Scientist: The target is phosphoribosylanthranilate isomerase from Bacillales, with this sequence: MNNPNFKEFLRITEALNQVNIIPLLMGSVGLELLTGVDWQARDLDIHVPGDDRGWAVPPDQNVFEWPKIVDVMVSLGYQLVDLHEHEFMKEGLSVEFGIIDTLPSFAGIPLAELMLQQVENSKYYLLNHEQYLKVYQASSKDSYRADQNNDKDREKITYLHKGGNHAKE

The starting minibinder is: MSKFEELYEKYKESRFMSHEEYLKFKKQIADEFDLEEIKEEAKEYEKKGFKKEVRKALRFAERVAALQ

Co-folded model of the target and the binder:
Amino acid sequence: MNNPNFKEFLRITEALNQVNIIPLLMGSVGLELLTGVDWQARDLDIHVPGDDRGWAVPPDQNVFEWPKIVDVMVSLGYQLVDLHEHEFMKEGLSVEFGIIDTLPSFAGIPLAELMLQQVENSKYYLLNHEQYLKVYQASSKDSYRADQNNDKDREKITYLHKGGNHAKE
Amino acid sequence: MSKFEELYEKYKESRFMSHEEYLKFKKQIADEFDLEEIKEEAKEYEKKGFKKEVRKALRFAERVAALQ
Repeated sequence: MNNPNFKEFLRITEALNQVNIIPLLMGSVGLELLTGVDWQARDLDIHVPGDDRGWAVPPDQNVFEWPKIVDVMVSLGYQLVDLHEHEFMKEGLSVEFGIIDTLPSFAGIPLAELMLQQVENSKYYLLNHEQYLKVYQASSKDSYRADQNNDKDREKITYLHKGGNHAKE
Repeated sequence: MSKFEELYEKYKESRFMSHEEYLKFKKQIADEFDLEEIKEEAKEYEKKGFKKEVRKALRFAERVAALQ
């Protein structure tokens, strides 16, 4: 994949790995990597280790090693633009940090099942096809996402169902 | 200004509040916004291409509504 956002993810990942943080790539960039389909991603959704209670914990405490992550992102030219979403911005690219440890409660994804990848000097986790389906199905129960991302999320869910169904037919 | 736009301005105001200030702020504005009204208005903004703003506003609206 030659997506410039995936290349930027690898740059961020390499820097995070230097401080012993292994991120999980999610969102449309991770889905493109999994499916080969260009979902026209314009942001990065990165998950890192943190408190499994998620947003119930203060945003400067619910991501482990948060000060190190801030230092990494600032060193790469990013500016923190939203503390409560863990969102950084550089030249129009939005990068948000979620919490890996909320995945079991949110989408029924055990942490032990996350696939470790290694590309060049970067280690990161990636969801498989079934896990992505669980994430989008869990997100569709959030009425705000279902109402507002209806067309794009439906396309992604439909594509994932067809891929899984094709494999079993 | 629509209720959606008012909510979005409140979201922007909240972005760097401390945790304590953020919770107090959400409680202060909780009665000013109806979640279903915001969701309905958001549809028009999404059609106009404001998808990032809609995403941010709806996340914030849900968090405010959860305090009811």

Colleague: Every structure and binding outcome here is computed, not measured.

Scientist: The first mutant is Val54Pro, in binder helix 4, where the valine has no steady contact with the target. Is the binder improved?

Colleague: It appears so: predicted binding improves, and this becomes the running best. The proline makes no steady contact either, and binder Tyr11 stops packing against target Asp82, so the contacts don't explain the gain.

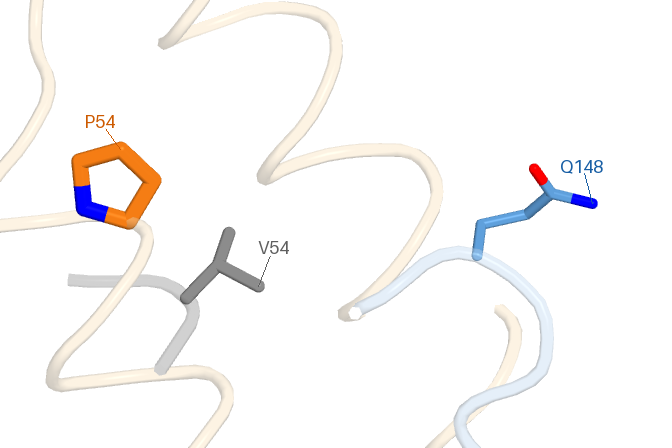
Val54Pro with target Gln148, showing the old side chain in gray, the new one in orange and the target in blue. Here and below, any dashes link polar atoms that lie close in one sampled model; a bond that most other predictions lack is treated as absent in the text.

Scientist: Binder Met17, in a loop, has a backbone hydrogen bond to target His84, while Ala65 and Ala66 in binder helix 4 have no lasting contacts. Does Met17Thr/Ala65Leu/Ala66Val weaken or strengthen the association?

Colleague: It weakens it greatly in the prediction. No reliable bound arrangement emerges, and no single swap can be blamed.

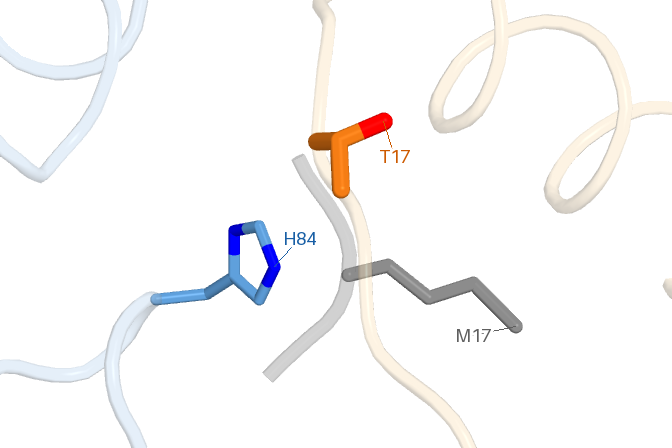
Met17Thr, overlaid on the earlier pose, with target His84.

Scientist: Binder Phe16, in the same loop, rests against target Leu80 and Val81. Does Phe16Met leave binding unchanged?

Colleague: No, predicted binding goes up, and the swap joins the running best. Methionine keeps both contacts and adds target Asp82. The binder shifts, its Glu62 gaining a hydrogen bond to target Ser143 as its Tyr11 loses one to target Asp82. A flexible nonpolar chain may fit this strand better than a rigid ring.

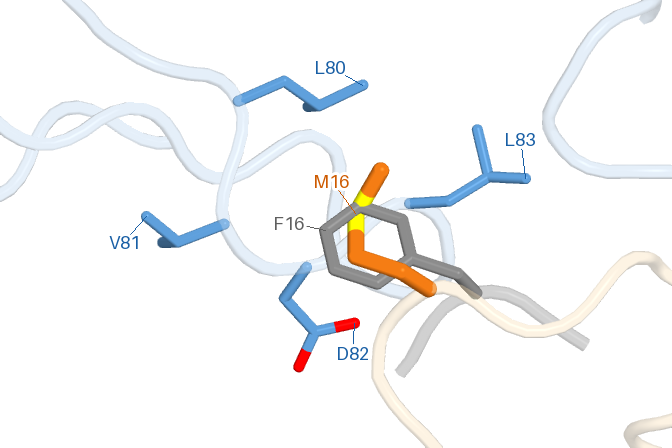
Phe16Met with target Leu80, Val81, Asp82 and Leu83.

Scientist: Glu62, in binder helix 4, hydrogen-bonds to target Ser143 and the Tyr144 backbone, but sits near the target's acidic Asp142 and Asp147. Could Glu62Arg cost some grip?

Colleague: No, the modelled grip stays about the same, and the swap isn't kept. Arginine touches target Ala146 and forms a salt bridge with Asp147. That attraction may only offset the lost hydrogen bonds and a lost bridge from binder Lys56 to target Glu96.

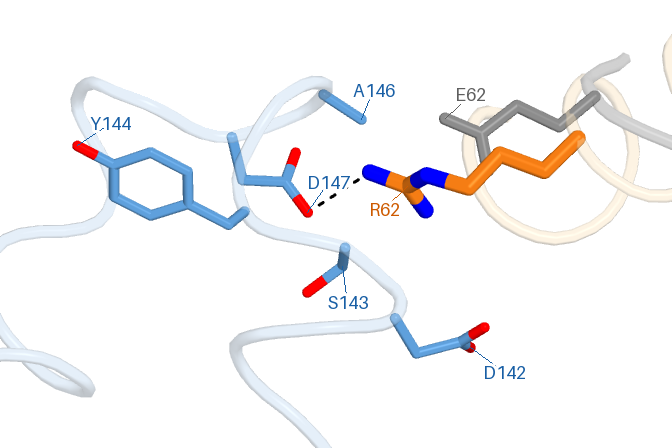
Glu62Arg with target Ser143, Tyr144, Ala146 and Asp147.

Scientist: Does Glu62Ile, replacing the same hydrogen-bonding glutamate, sacrifice binding strength?

Colleague: Yes, predicted strength falls. Isoleucine still lies against target Tyr144, but its side chain cannot form hydrogen bonds or salt bridges, which probably suits this polar patch poorly.

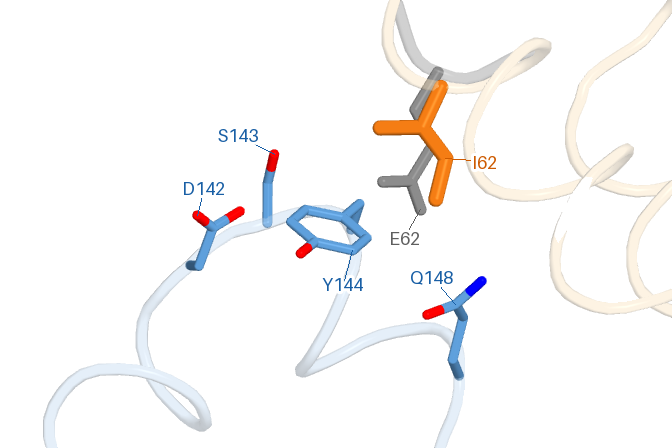
Glu62Ile with target Asp142, Ser143, Tyr144 and Gln148.

Scientist: Back in the binder's loop, Met17 has that backbone bond to target His84. Does Met17Tyr reduce the hold?

Colleague: Yes, the computed hold is sharply reduced, although the backbone bond survives. Binder Lys39 and Lys56 lose packing against target Asp147 and Glu87, respectively. The contacts don't readily explain so large a drop; perhaps the loop accommodates a bulky ring badly.

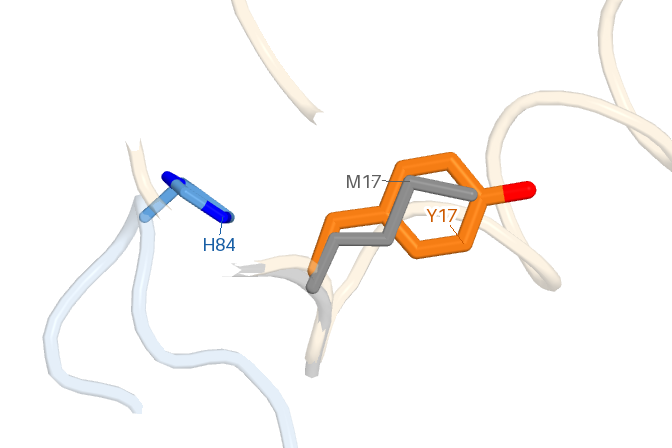
Met17Tyr with target His84.

Scientist: Arg15, in binder helix 1, touches target Asp82 and pairs backbones with Leu83. Binder Glu46 grazes target Gln148, and binder Arg63 forms a salt bridge with target Glu85. Is Arg15Thr/Glu46Asp/Arg63Gln an improvement?

Colleague: It appears not; predicted binding worsens. Threonine keeps the old contacts and adds a hydrogen bond to the backbone of target Val81, but aspartate has no steady partner and glutamine only brushes target Glu85. Binder Arg59 also loses its bridge to target Glu96. Lost charge pairing may be responsible, though the swaps aren't separated.

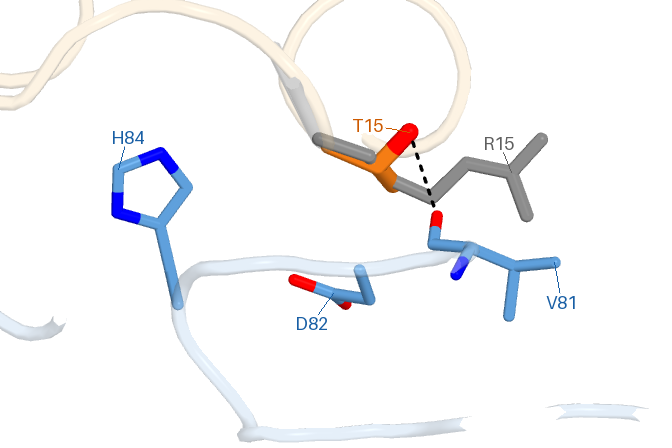
Arg15Thr with target Val81, Asp82 and His84.

Scientist: Arg55, in binder helix 4, sits near another positive charge, target Arg145. Does Arg55Tyr weaken or strengthen the association?

Colleague: It does neither appreciably in the prediction, so arginine stays. Tyrosine finds no stable contact. Any relief from repulsion may be cancelled by binder Lys56 losing its bridge to target Glu96.

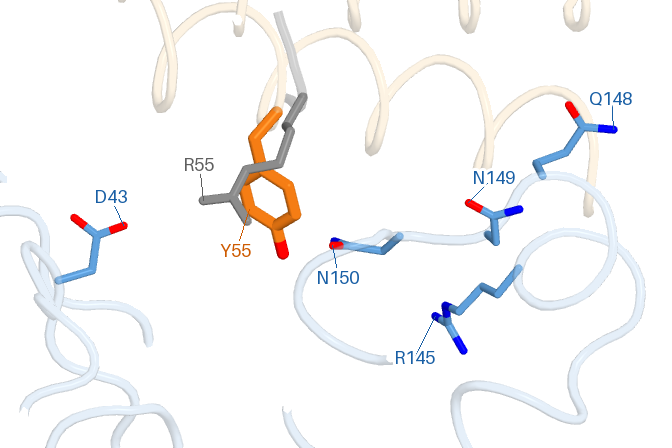
Arg55Tyr with target Asp43, Arg145, Gln148 and Asn149.

Scientist: Binder Ser14 skims target His84, binder Tyr22 leans on that histidine, and binder Leu58 meets target Gln148. Does Ser14Ala/Tyr22Phe/Leu58Gln leave binding unchanged?

Colleague: No, predicted binding goes far down. Alanine and phenylalanine preserve the histidine contacts, while glutamine moves against target Tyr144, and binder Lys39 loses its salt bridge to target Asp147. Making position 58 polar could contribute, but so could removing the two hydroxyls.

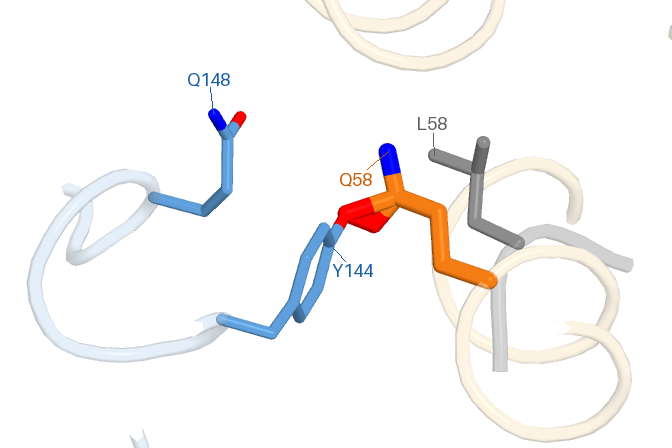
Leu58Gln with target Tyr144 and Gln148.

Scientist: Could Leu58Glu alone, replacing the helix 4 leucine that meets target Gln148, cost some grip?

Colleague: Yes, the modelled grip loosens. Glutamate makes no lasting contact, and binder Lys39 again parts from target Asp147. A negative charge is probably a poor substitute for nonpolar packing near that acidic residue.

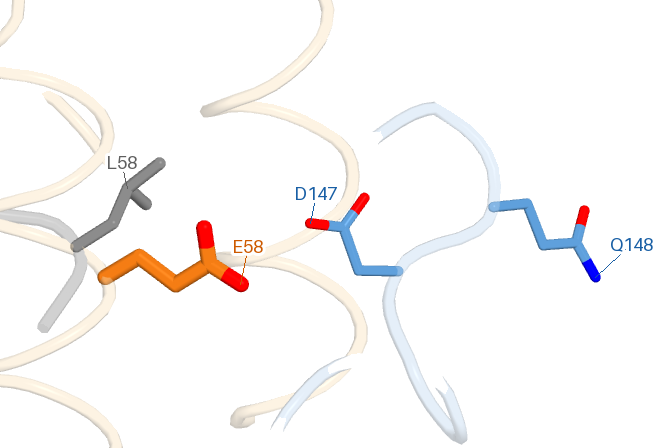
Leu58Glu with target Asp147 and Gln148.

Scientist: In binder helix 2, His19 lies against target Pro58 and Pro59, while Lys26 has no steady partner. Binder Lys56 forms salt bridges with target Glu87 and Glu96. Does His19Phe/Lys26Leu/Lys56Leu sacrifice strength?

Colleague: No, predicted strength improves, and all three swaps enter the running best. Phenylalanine covers both prolines plus target Val57, binder Leu26 grazes target Trp55, and binder Leu56 packs against target Glu85. Binder Lys52 takes over the bridge to target Glu87, and binder Tyr11 regains target Asp82. The phenyl ring plausibly suits that nonpolar target loop, but the credit belongs to the combination.

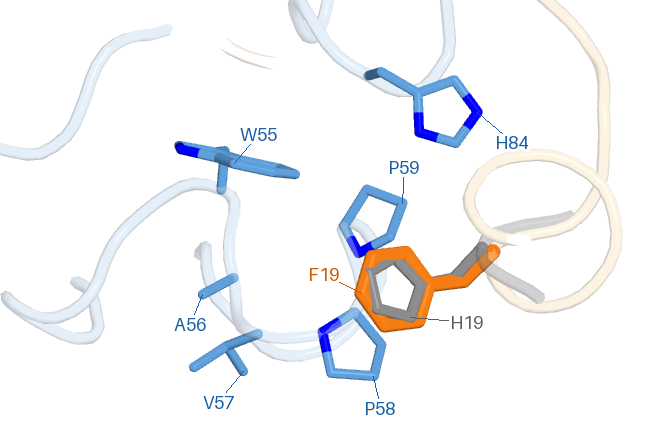
His19Phe with target Trp55, Val57, Pro58 and Pro59.

Scientist: Binder Glu62 now has just its hydrogen bond to target Ser143. Is the binder improved by Glu62Tyr?

Colleague: It appears not; computed binding worsens. Tyrosine packs against target Ser143 and Tyr144 and hydrogen-bonds to Asp147 and the Ser143 backbone. However, binder Tyr11 and Leu56 lose their packing, so fitting the ring here may cost contact elsewhere.

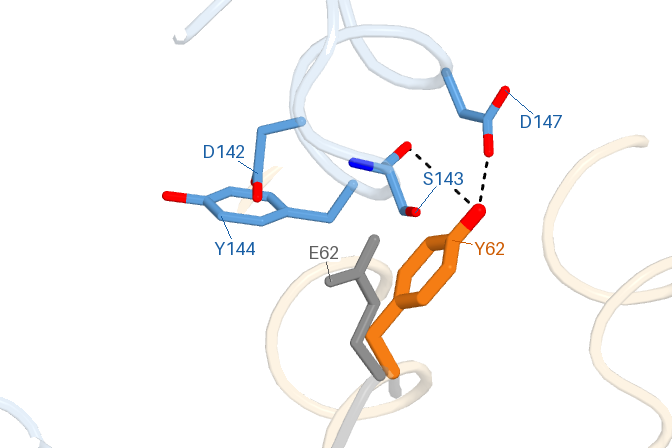
Glu62Tyr with target Asp142, Ser143, Tyr144 and Asp147.

Scientist: Binder Arg15 still meets target Asp82 and Leu83. Binder Leu56 touches target Glu85, and binder Arg63 bridges to that glutamate while resting on target Trp55. Does Arg15Glu/Leu56Glu/Arg63Met weaken or strengthen the association?

Colleague: It weakens the predicted association severely, leaving no trustworthy pose. Removing two positive charges and adding two negative ones probably repels this acidic surface, though no swap is isolated.

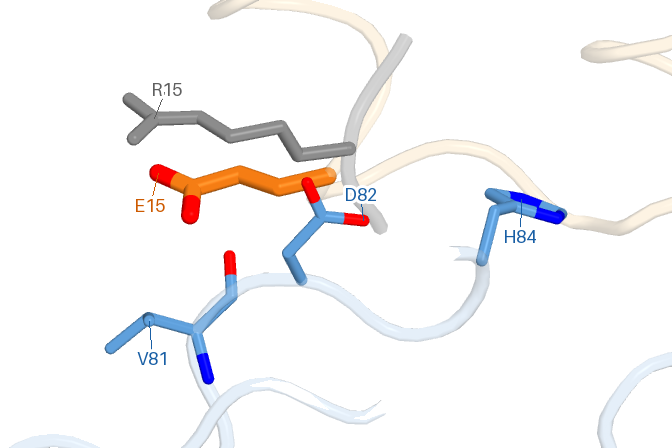
Arg15Glu, overlaid on the earlier pose, with target Val81, Asp82 and His84.

Scientist: Binder Phe19 covers target Val57, Pro58 and Pro59, while binder Leu26 and Lys39 lightly touch target Trp55 and Ser143, respectively. Does Phe19Gln/Leu26Asp/Lys39Phe leave binding unchanged?

Colleague: No, predicted binding drops steeply, and the binder can't be placed with confidence. Polar side chains may suit the nonpolar target loop poorly, although the swap at 39 could also matter.

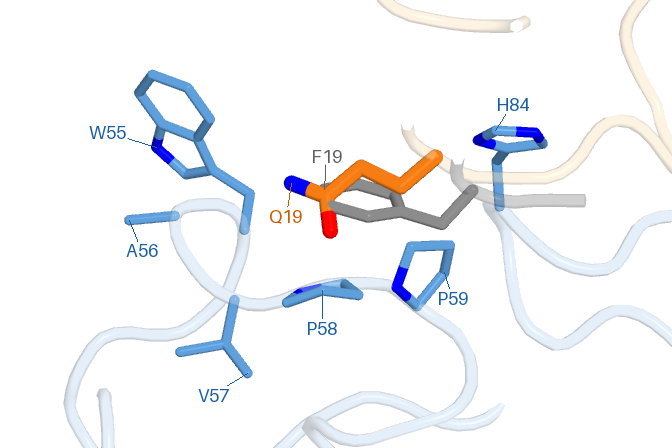
Phe19Gln with target Trp55, Val57, Pro58 and Pro59.

Scientist: Glu46, in binder helix 3, now hydrogen-bonds to the backbone of target Asn149. Could Glu46Tyr cost some grip?

Colleague: No, the expected grip stays much as before, and glutamate is retained. Tyrosine lies against the same asparagine, apparently an even trade of a hydrogen bond for packing.

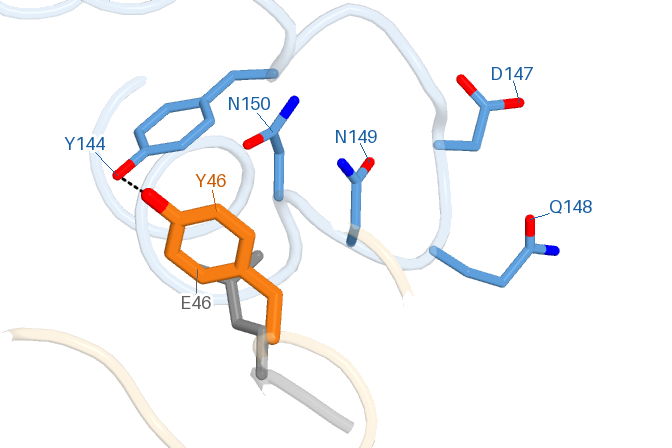
Glu46Tyr with target Gln148, Asn149 and Asn150.

Scientist: In the running best, binder Leu58 rests on target Tyr144. Does Leu58Met sacrifice strength?

Colleague: No, predicted strength is roughly preserved, though the swap isn't carried forward. Methionine meets the same tyrosine, which binder Lys39 now touches too. Either nonpolar chain seems able to cover the ring.

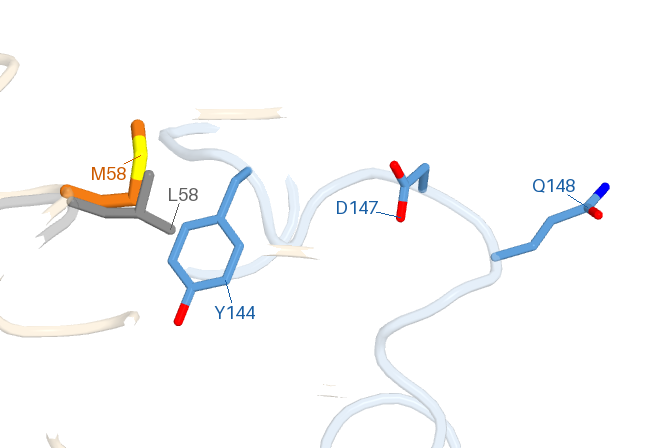
Leu58Met with target Tyr144, Asp147 and Gln148.

Scientist: Arg15Val/Phe19Asp/Leu56Phe changes the binder residues touching target Asp82 and Leu83, the proline loop, and Glu85, respectively. Does it reduce the hold?

Colleague: Yes, the modelled hold is greatly reduced, with no dependable pose. Burying aspartate against the prolines would probably be costly, but the other swaps may share the blame.

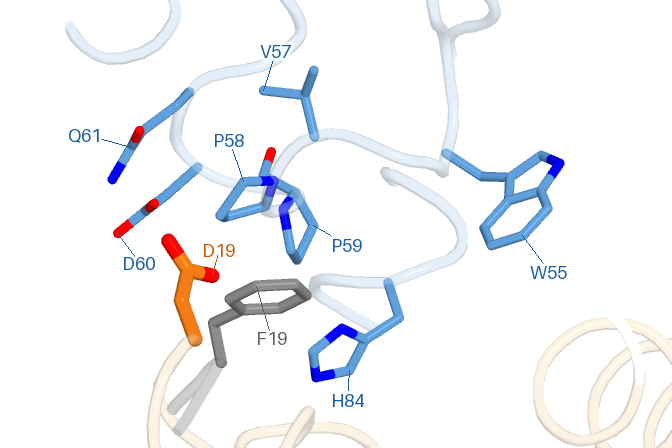
Phe19Asp with target Val57, Pro58, Pro59 and Asp60.

Scientist: Along binder helix 4, Pro54 has no steady contact, while Leu56 and Leu58 meet target Glu85 and Tyr144, respectively. Is Pro54Glu/Leu56Trp/Leu58Val an improvement?

Colleague: It appears not; predicted binding is far worse. Glutamate only brushes target Tyr144, valine stays against it, and tryptophan finds no lasting partner. Binder Tyr11, Met16 and Arg59 each lose some packing. The mutant may seat the helix differently, and it also removes the proline that helps on its own.

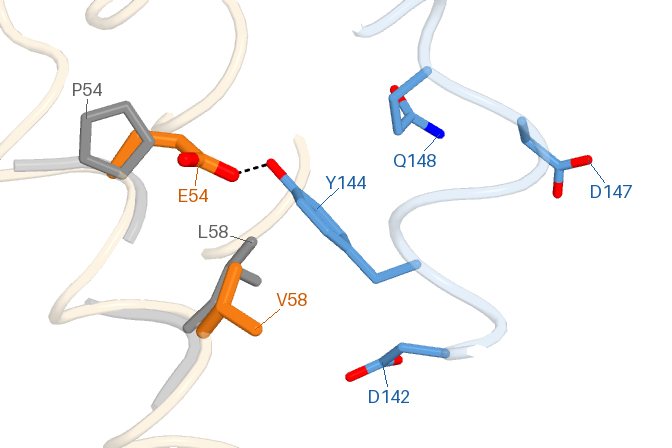
Pro54Glu/Leu58Val with target Asp142, Tyr144, Asp147 and Gln148.

Scientist: Phe19Lys changes only the binder's ring over target Val57, Pro58 and Pro59. Does it weaken or strengthen the association?

Colleague: It weakens it drastically in the prediction, and no convincing pose remains. This swap isolates position 19, suggesting that the nonpolar loop rejects a charged partner.

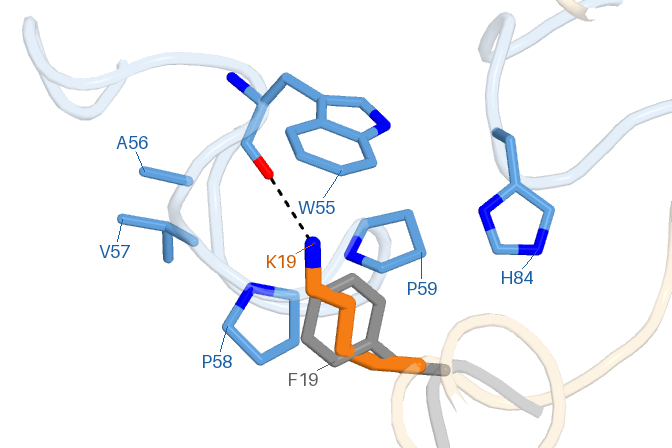
Phe19Lys with target Trp55, Val57, Pro58 and Pro59.

Scientist: Which design comes out best overall?

Colleague: The one carrying Phe16Met/His19Phe/Lys26Leu/Val54Pro/Lys56Leu. It is predicted to bind far better than the start, with a confidently modelled interface. Its sequence is: MSKFEELYEKYKESRMMSFEEYLKFLKQIADEFDLEEIKEEAKEYEKKGFKKEPRLALRFAERVAALQ

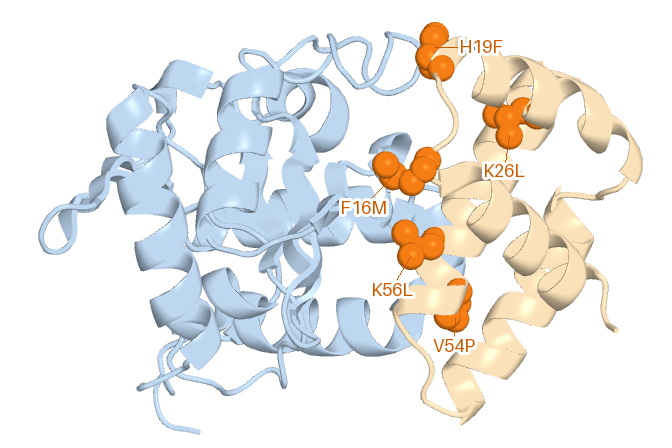
The final complex, with the target pale blue, the binder pale orange and side chains that differ from the start as orange spheres.

Scientist: What does this target want from a binder?

Colleague: The predictions favor nonpolar packing at three sites: flexible Met16 of the binder on the target's Leu80 to Asp82 strand, binder Phe19 on the target's Val57 to Pro59 loop, and leucine or methionine at binder position 58 on target Tyr144. Binder Tyr11 and Tyr22 add contacts with target Asp82 and His84, while binder Arg15 and Met17 supply backbone hydrogen bonds. Proline is favored at binder position 54 for unclear reasons, and the leucines at 26 and 56 are supported only together with Phe19.

They also favor positive charge along helix 4, where binder Lys52 pairs with target Glu87, binder Arg55 with target Asp43 and Glu96, and binder Arg59 and Arg63 with target Glu85. Binder position 62 does best with a long, charged side chain, glutamate or arginine.

On the binder, they argue against lysine at 19, glutamate at 58, tyrosine at 17, and isoleucine or tyrosine at 62. Less directly, the combined swaps warn against other strongly polar residues at 19 and against trading positive charges for negative ones opposite the target's acidic surface.